Q: What surface of the target does this binder cover?

A: The target is adenylosuccinate synthetase from Bacillota. The binder, a helical minibinder of 94 residues, covers a largely hydrophobic patch formed by one helix and the loops around it. The structures and outcomes here are all computed, with no experimental measurement behind them.

Q: The target sequence is: MVMKLTNCVDAAVMQVNTVQRPDGLDACWFDTVATRYGCMIQGATEAVLTNLDVLGYLDDIPVCVGYELADGITIDQFPVTAELQTAKPVLRTLKGWKCDLSHIRSFEELPEAAQQYVQYIESSIGVPIKTVSVGPRRDQVMTR

The starting binder is: SSLFEEAEELVDDPDAREFIRLAEKFLEAYNEGDKEKAKEVQRKLAKVKKRLSLKGFFIAMNLIPFIIQNGLVGSKSEIVEQMKEMLAQLMREQ

How do they meet?

A: Binder helix 2 lays Ala23, Phe26, Leu27 and Tyr30 across target Tyr37, Met40, Ile41 and Phe78, and helix 4 adds Ile64 and Ile68. Around them, binder Asn31 and Lys49 make hydrogen bonds to the target.

Q: The first step pairs L3F in helix 1 with F26L in helix 2. What happens?

A: The variant ranks lower, so the starting design stays. Binder Leu3 only grazes target Leu84, while Phe26 rests against target Met40 and Ile41. The variant has no reliable placement on the target. Leucine may fill the ring's space poorly, but either replacement could be responsible.

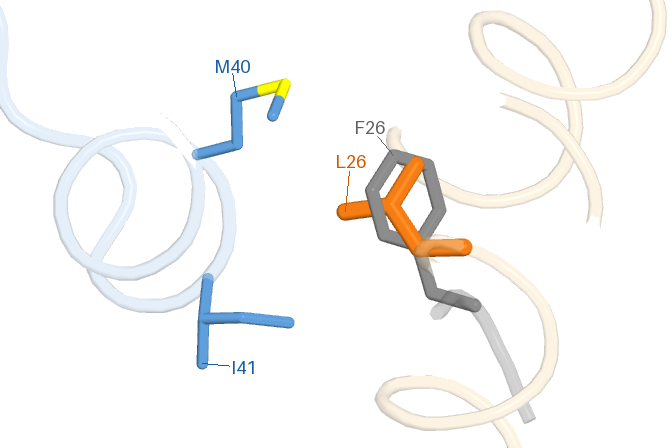
F26L beside target Met40 and Ile41, with the old side chain gray, the new one orange and target residues blue. These views use one predicted model apiece and draw its polar contacts as dashes; a bond that most other predictions lack is treated as absent in the text.

Q: What about S2N, near the amino terminus, with M61N in helix 4?

A: This design is more likely to bind, by the model, and becomes the best design so far. Binder Ser2 touches target Thr81, whereas Asn2 just brushes Val80. Binder Met61 lies against target Gln42 and hydrogen-bonds to it through the backbone. Asn61 hardly reaches it, and the backbone of binder Ala60 makes a bond instead. These contacts don't clearly explain the gain, and neither replacement can be credited alone.

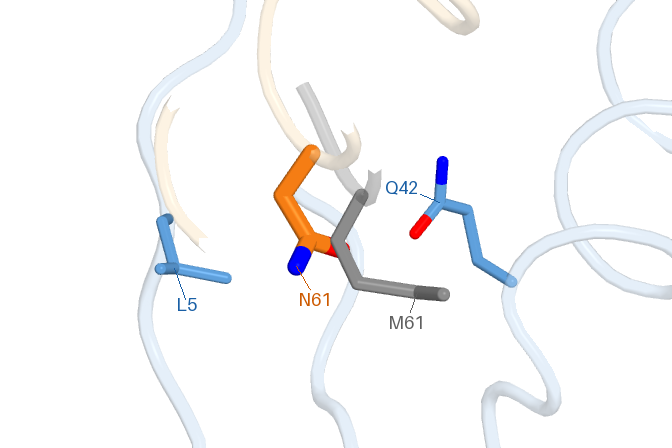
M61N with target Leu5 and Gln42.

Q: How does F26Y fare?

A: It ranks far lower and is dropped. Binder Phe26 sits against the nonpolar side chains of target Met40 and Ile41, and with tyrosine no dependable complex emerges. The added hydroxyl may lack room or a hydrogen-bond partner there.

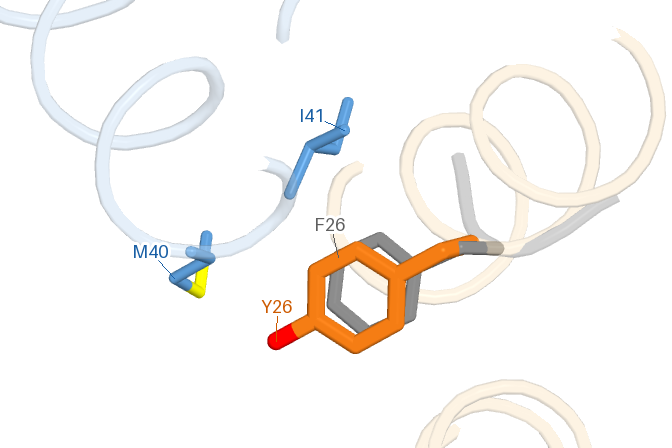
F26Y laid onto the earlier design's pose, with target Met40 and Ile41.

Q: And K49Y, in helix 3?

A: By the model, it is far less likely to bind, so Lys49 stays. That binder lysine donates a hydrogen bond to the backbone of target Gln42, while the tyrosine variant cannot be placed with confidence. A rigid ring probably cannot stand in for a flexible chain tipped with a positive charge.

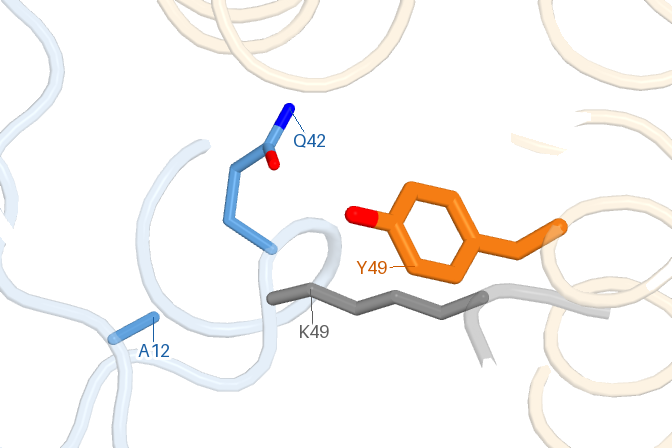
K49Y laid onto the earlier design's pose, with target Ala12 and Gln42.

Q: What does L72P do in the loop after helix 4?

A: It ranks higher and is carried forward. Binder Leu72 contacts target Tyr67, Leu84 and Ala87, whereas Pro72 nestles among Tyr67, Phe78, Pro79 and Leu84. The binder shifts, bringing its Leu3 against target Leu84. Proline restricts the backbone and often sits well against aromatic rings, and both properties may help.

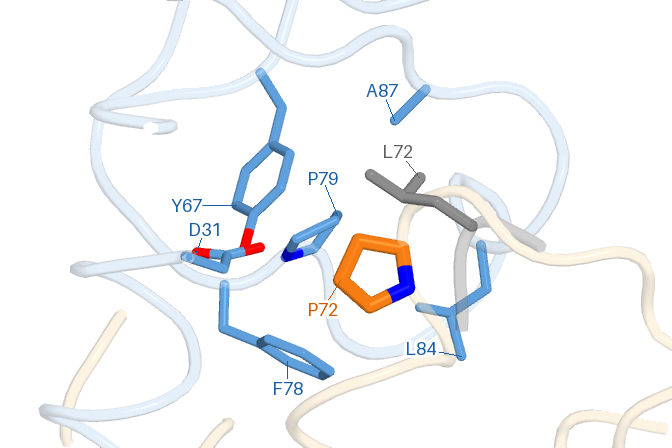
L72P among target Asp31, Tyr67, Phe78, Pro79, Leu84 and Ala87.

Q: The next step combines L45S in helix 3 and F57R in helix 4. What is the result?

A: The pair ranks far lower, and neither is kept. Binder Leu45 and Phe57 only skim target Ile41 and Met3, respectively, and the variant has no trustworthy pose. Such light contacts explain little. Losing hydrophobic side chains might disturb the binder's own packing, though the two effects cannot be separated.

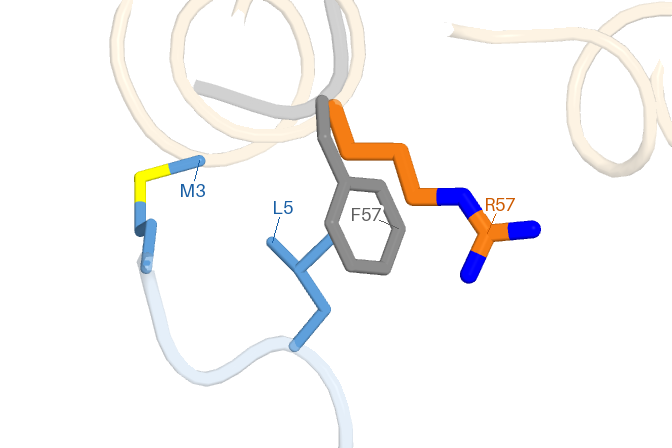
F57R laid onto the earlier design's pose, with target Met3 and Leu5.

Q: What about P72Y?

A: The model makes it less likely to bind, so proline remains. Binder Tyr72 keeps target Tyr67 and Leu84, reaches Pro89 and hydrogen-bonds to Asp31. However, it gives up target Phe78 and Pro79, and binder Leu3 comes off Leu84. The new bond apparently does not make up for proline's compact fit.

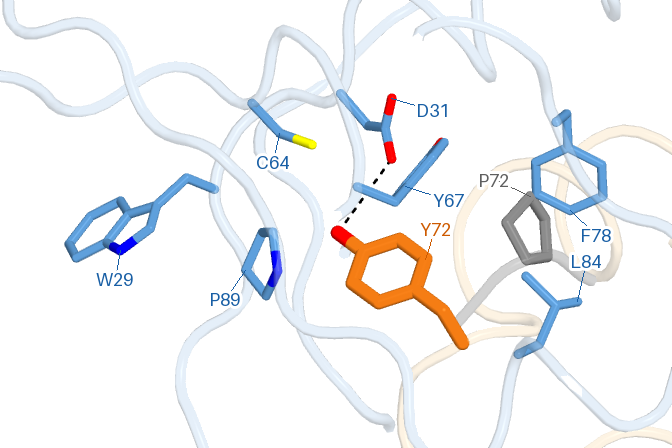
P72Y with target residues including Asp31, Tyr67, Phe78, Leu84 and Pro89.

Q: And I68Q, in helix 4?

A: It ranks about the same and is not adopted. Binder Ile68 touches target Ala34 and Phe78. Gln68 keeps Phe78, and its backbone hydrogen-bonds to target Arg21. As the pose moves, binder Asn2 gains target Thr81 and binder Leu3 loses Leu84, so gains and losses may cancel.

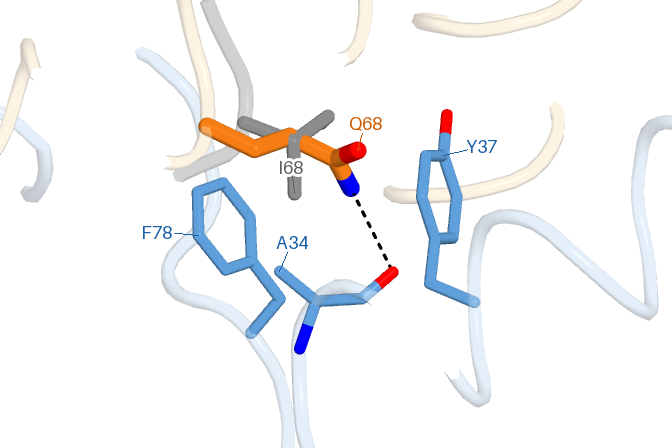
I68Q, with the old binder laid onto the new pose, beside target Ala34, Tyr37 and Phe78.

Q: What follows from N61D?

A: Binding becomes far less likely, by the model, and Asn61 is retained. That binder residue makes only glancing contact with target Gln42, yet the aspartate variant finds no convincing placement. Since both methionine and asparagine are accommodated, negative charge is a likelier cause than size.

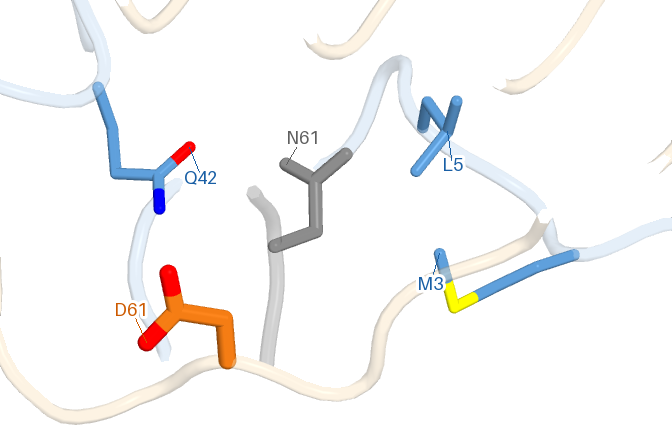
N61D laid onto the earlier design's pose, with target Met3, Leu5 and Gln42.

Q: How about N31K in helix 2 with E78L in helix 5?

A: Together they rank far lower and are discarded. Binder Asn31 hydrogen-bonds to target Tyr37 and the backbone of Phe78, and its own backbone bonds to Gln77. Binder Glu78 has no consistent target contact. The variant's position is uncertain. Losing the short amide's bonds is a plausible cause, but E78L could contribute.

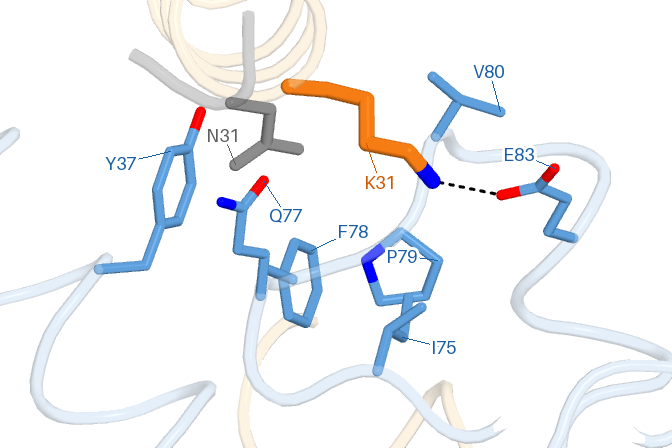
N31K with target residues including Tyr37, Gln77, Phe78 and Val80.

Q: What does I68L do?

A: It ranks far higher, giving a new best design so far. Like isoleucine, binder Leu68 contacts target Ala34 and Phe78, but in a shifted pose it also reaches Tyr37. The two side chains differ only in branching, and polar glutamine ranks level with isoleucine, so shape seems to matter more than hydrophobicity alone.

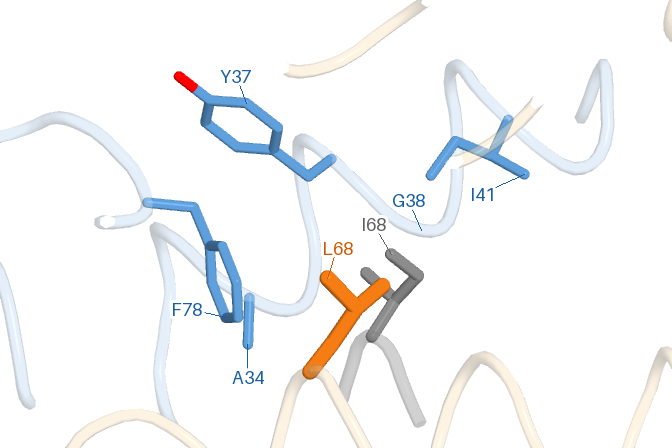
I68L with target Ala34, Tyr37, Gly38, Ile41 and Phe78.

Q: And Q69K, next door?

A: The ranking is essentially unchanged, so glutamine stays. Binder Gln69 leans on target Ala34, whereas Lys69 meets Ala12, and binder Val73 picks up target Tyr67. Either long polar side chain seems acceptable.

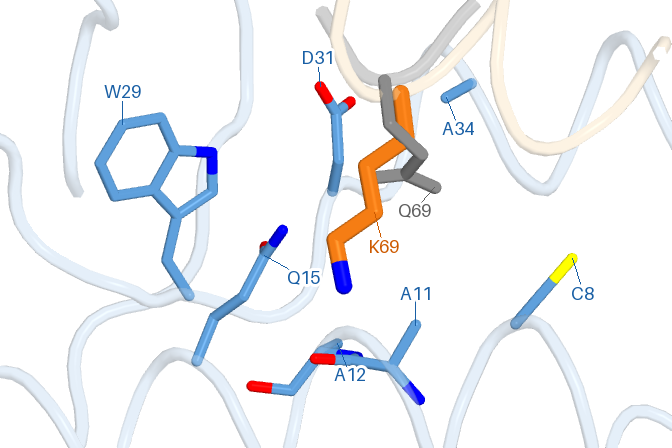
Q69K with target residues including Ala12, Asp31 and Ala34.

Q: How does F4W, in helix 1, compare?

A: It is about as likely to bind, by the model, and is left out. Binder Phe4 grazes target Phe78, while Trp4 rests on Thr81. The pose shifts, so that binder Asn2 and Glu24 engage target Thr81 and binder Asn31 meets Val80. Meanwhile, binder Leu27, Pro72 and Val73 lose target Ile41, Pro79 and Lys88, respectively. The larger ring appears simply to redistribute contacts.

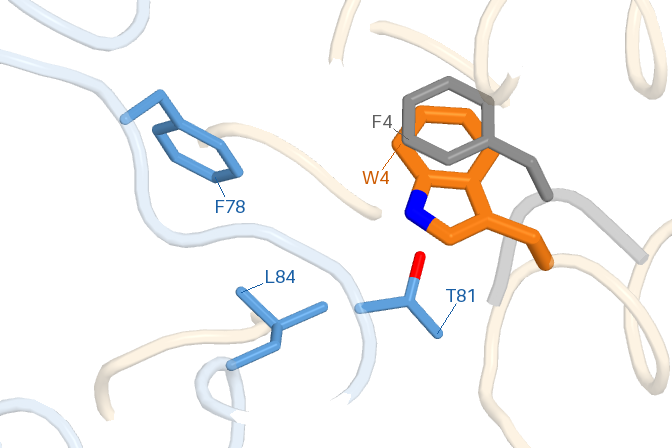
F4W with target Phe78, Thr81 and Leu84.

Q: What about L27V, in helix 2?

A: This replacement ranks higher and is kept. Binder Leu27 touches target Tyr37, Ile41, Phe78 and Val80, and valine retains all but Ile41. The binder moves, and its Asn2 settles against target Val80. The shorter side chain may let the helix seat better, though the contacts alone don't establish that.

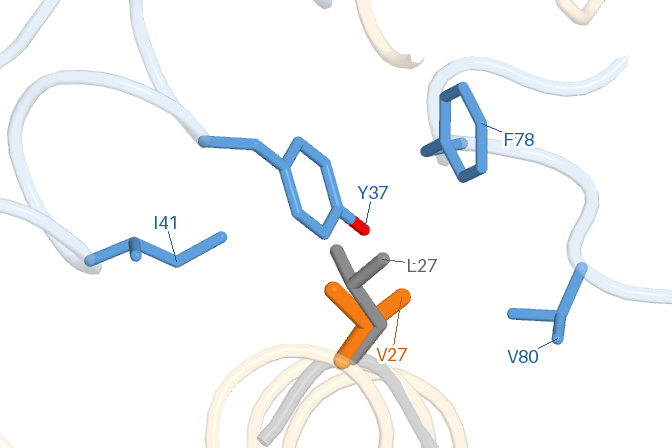
L27V with target Tyr37, Ile41, Phe78 and Val80.

Q: And G74Q, in the loop after helix 4?

A: It ranks about level, so glycine remains. Binder Gly74 brushes target Gln85, and Gln74 only skims Gln85 and Thr86. The pose shifts and binder Gln69 gains target Ala34, but position 74 seems too peripheral to matter much.

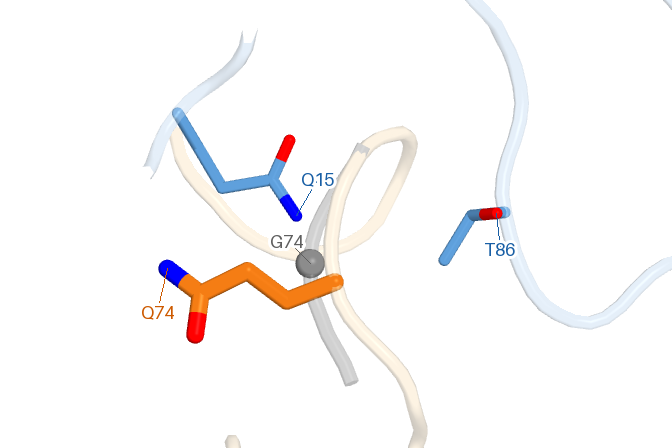
G74Q with target Gln15 and Thr86.

Q: What happens with K49L?

A: The variant is far less likely to bind, by the model, and is set aside. In the best design so far, binder Lys49 hydrogen-bonds to the backbones of target Ala11 and Gln42, and to the Gln42 side chain. Leucine's side chain cannot make such bonds, and no reliable pose results. Together with K49Y, this suggests that the lysine's amino group matters.

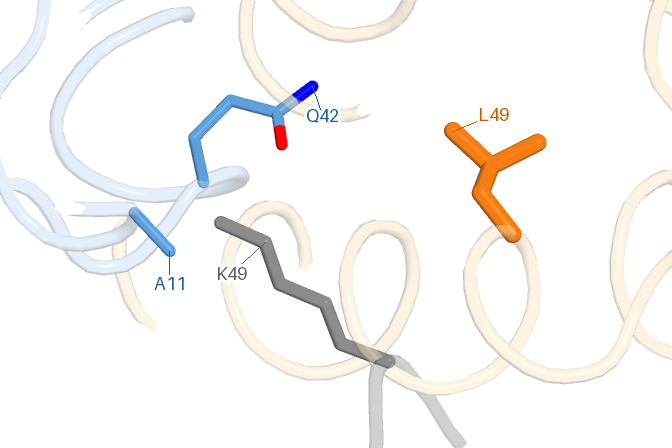
K49L laid onto the earlier design's pose, with target Ala11 and Gln42.

Q: Which design is best overall?

A: The one carrying S2N, L27V, M61N, I68L and L72P. It ranks far higher than the start, and its interface is confidently predicted.

Its sequence is: SNLFEEAEELVDDPDAREFIRLAEKFVEAYNEGDKEKAKEVQRKLAKVKKRLSLKGFFIANNLIPFILQNGPVGSKSEIVEQMKEMLAQLMREQ

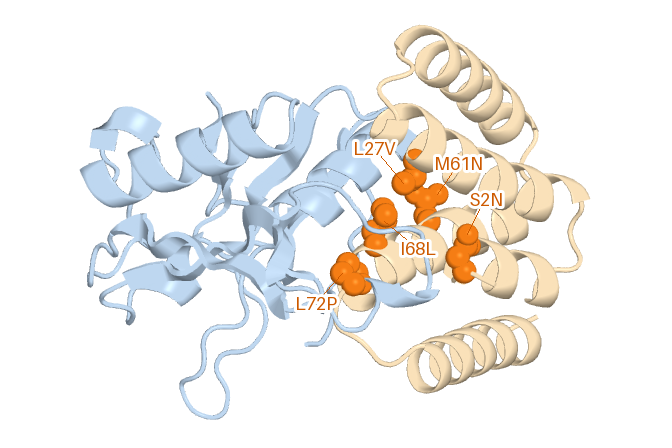
The final complex, with the target pale blue, the binder pale orange and side chains that differ from the start as orange spheres.

Q: What does this target want from a binder?

A: The predictions favor well-shaped nonpolar side chains over target Tyr37, Met40, Ile41 and Phe78. On the binder, that means phenylalanine at 26, valine at 27 and especially leucine at 68, with Ala23, Tyr30 and Ile64 alongside and proline at 72 against target Tyr67 and Phe78.

Around that patch, they favor lysine at binder position 49, bonding to target Ala11 and Gln42, and probably asparagine at 31, bonding to target Tyr37 and the nearby loop. Asparagines at binder positions 2 and 61 are supported only as a pair, and the replacements tried at 4, 69 and 74 make little difference.

They disfavor tyrosine at binder position 26 or in place of Pro72, aspartate at 61, and tyrosine or leucine at 49. The pairs L3F with F26L, L45S with F57R, and N31K with E78L are also predicted to hurt.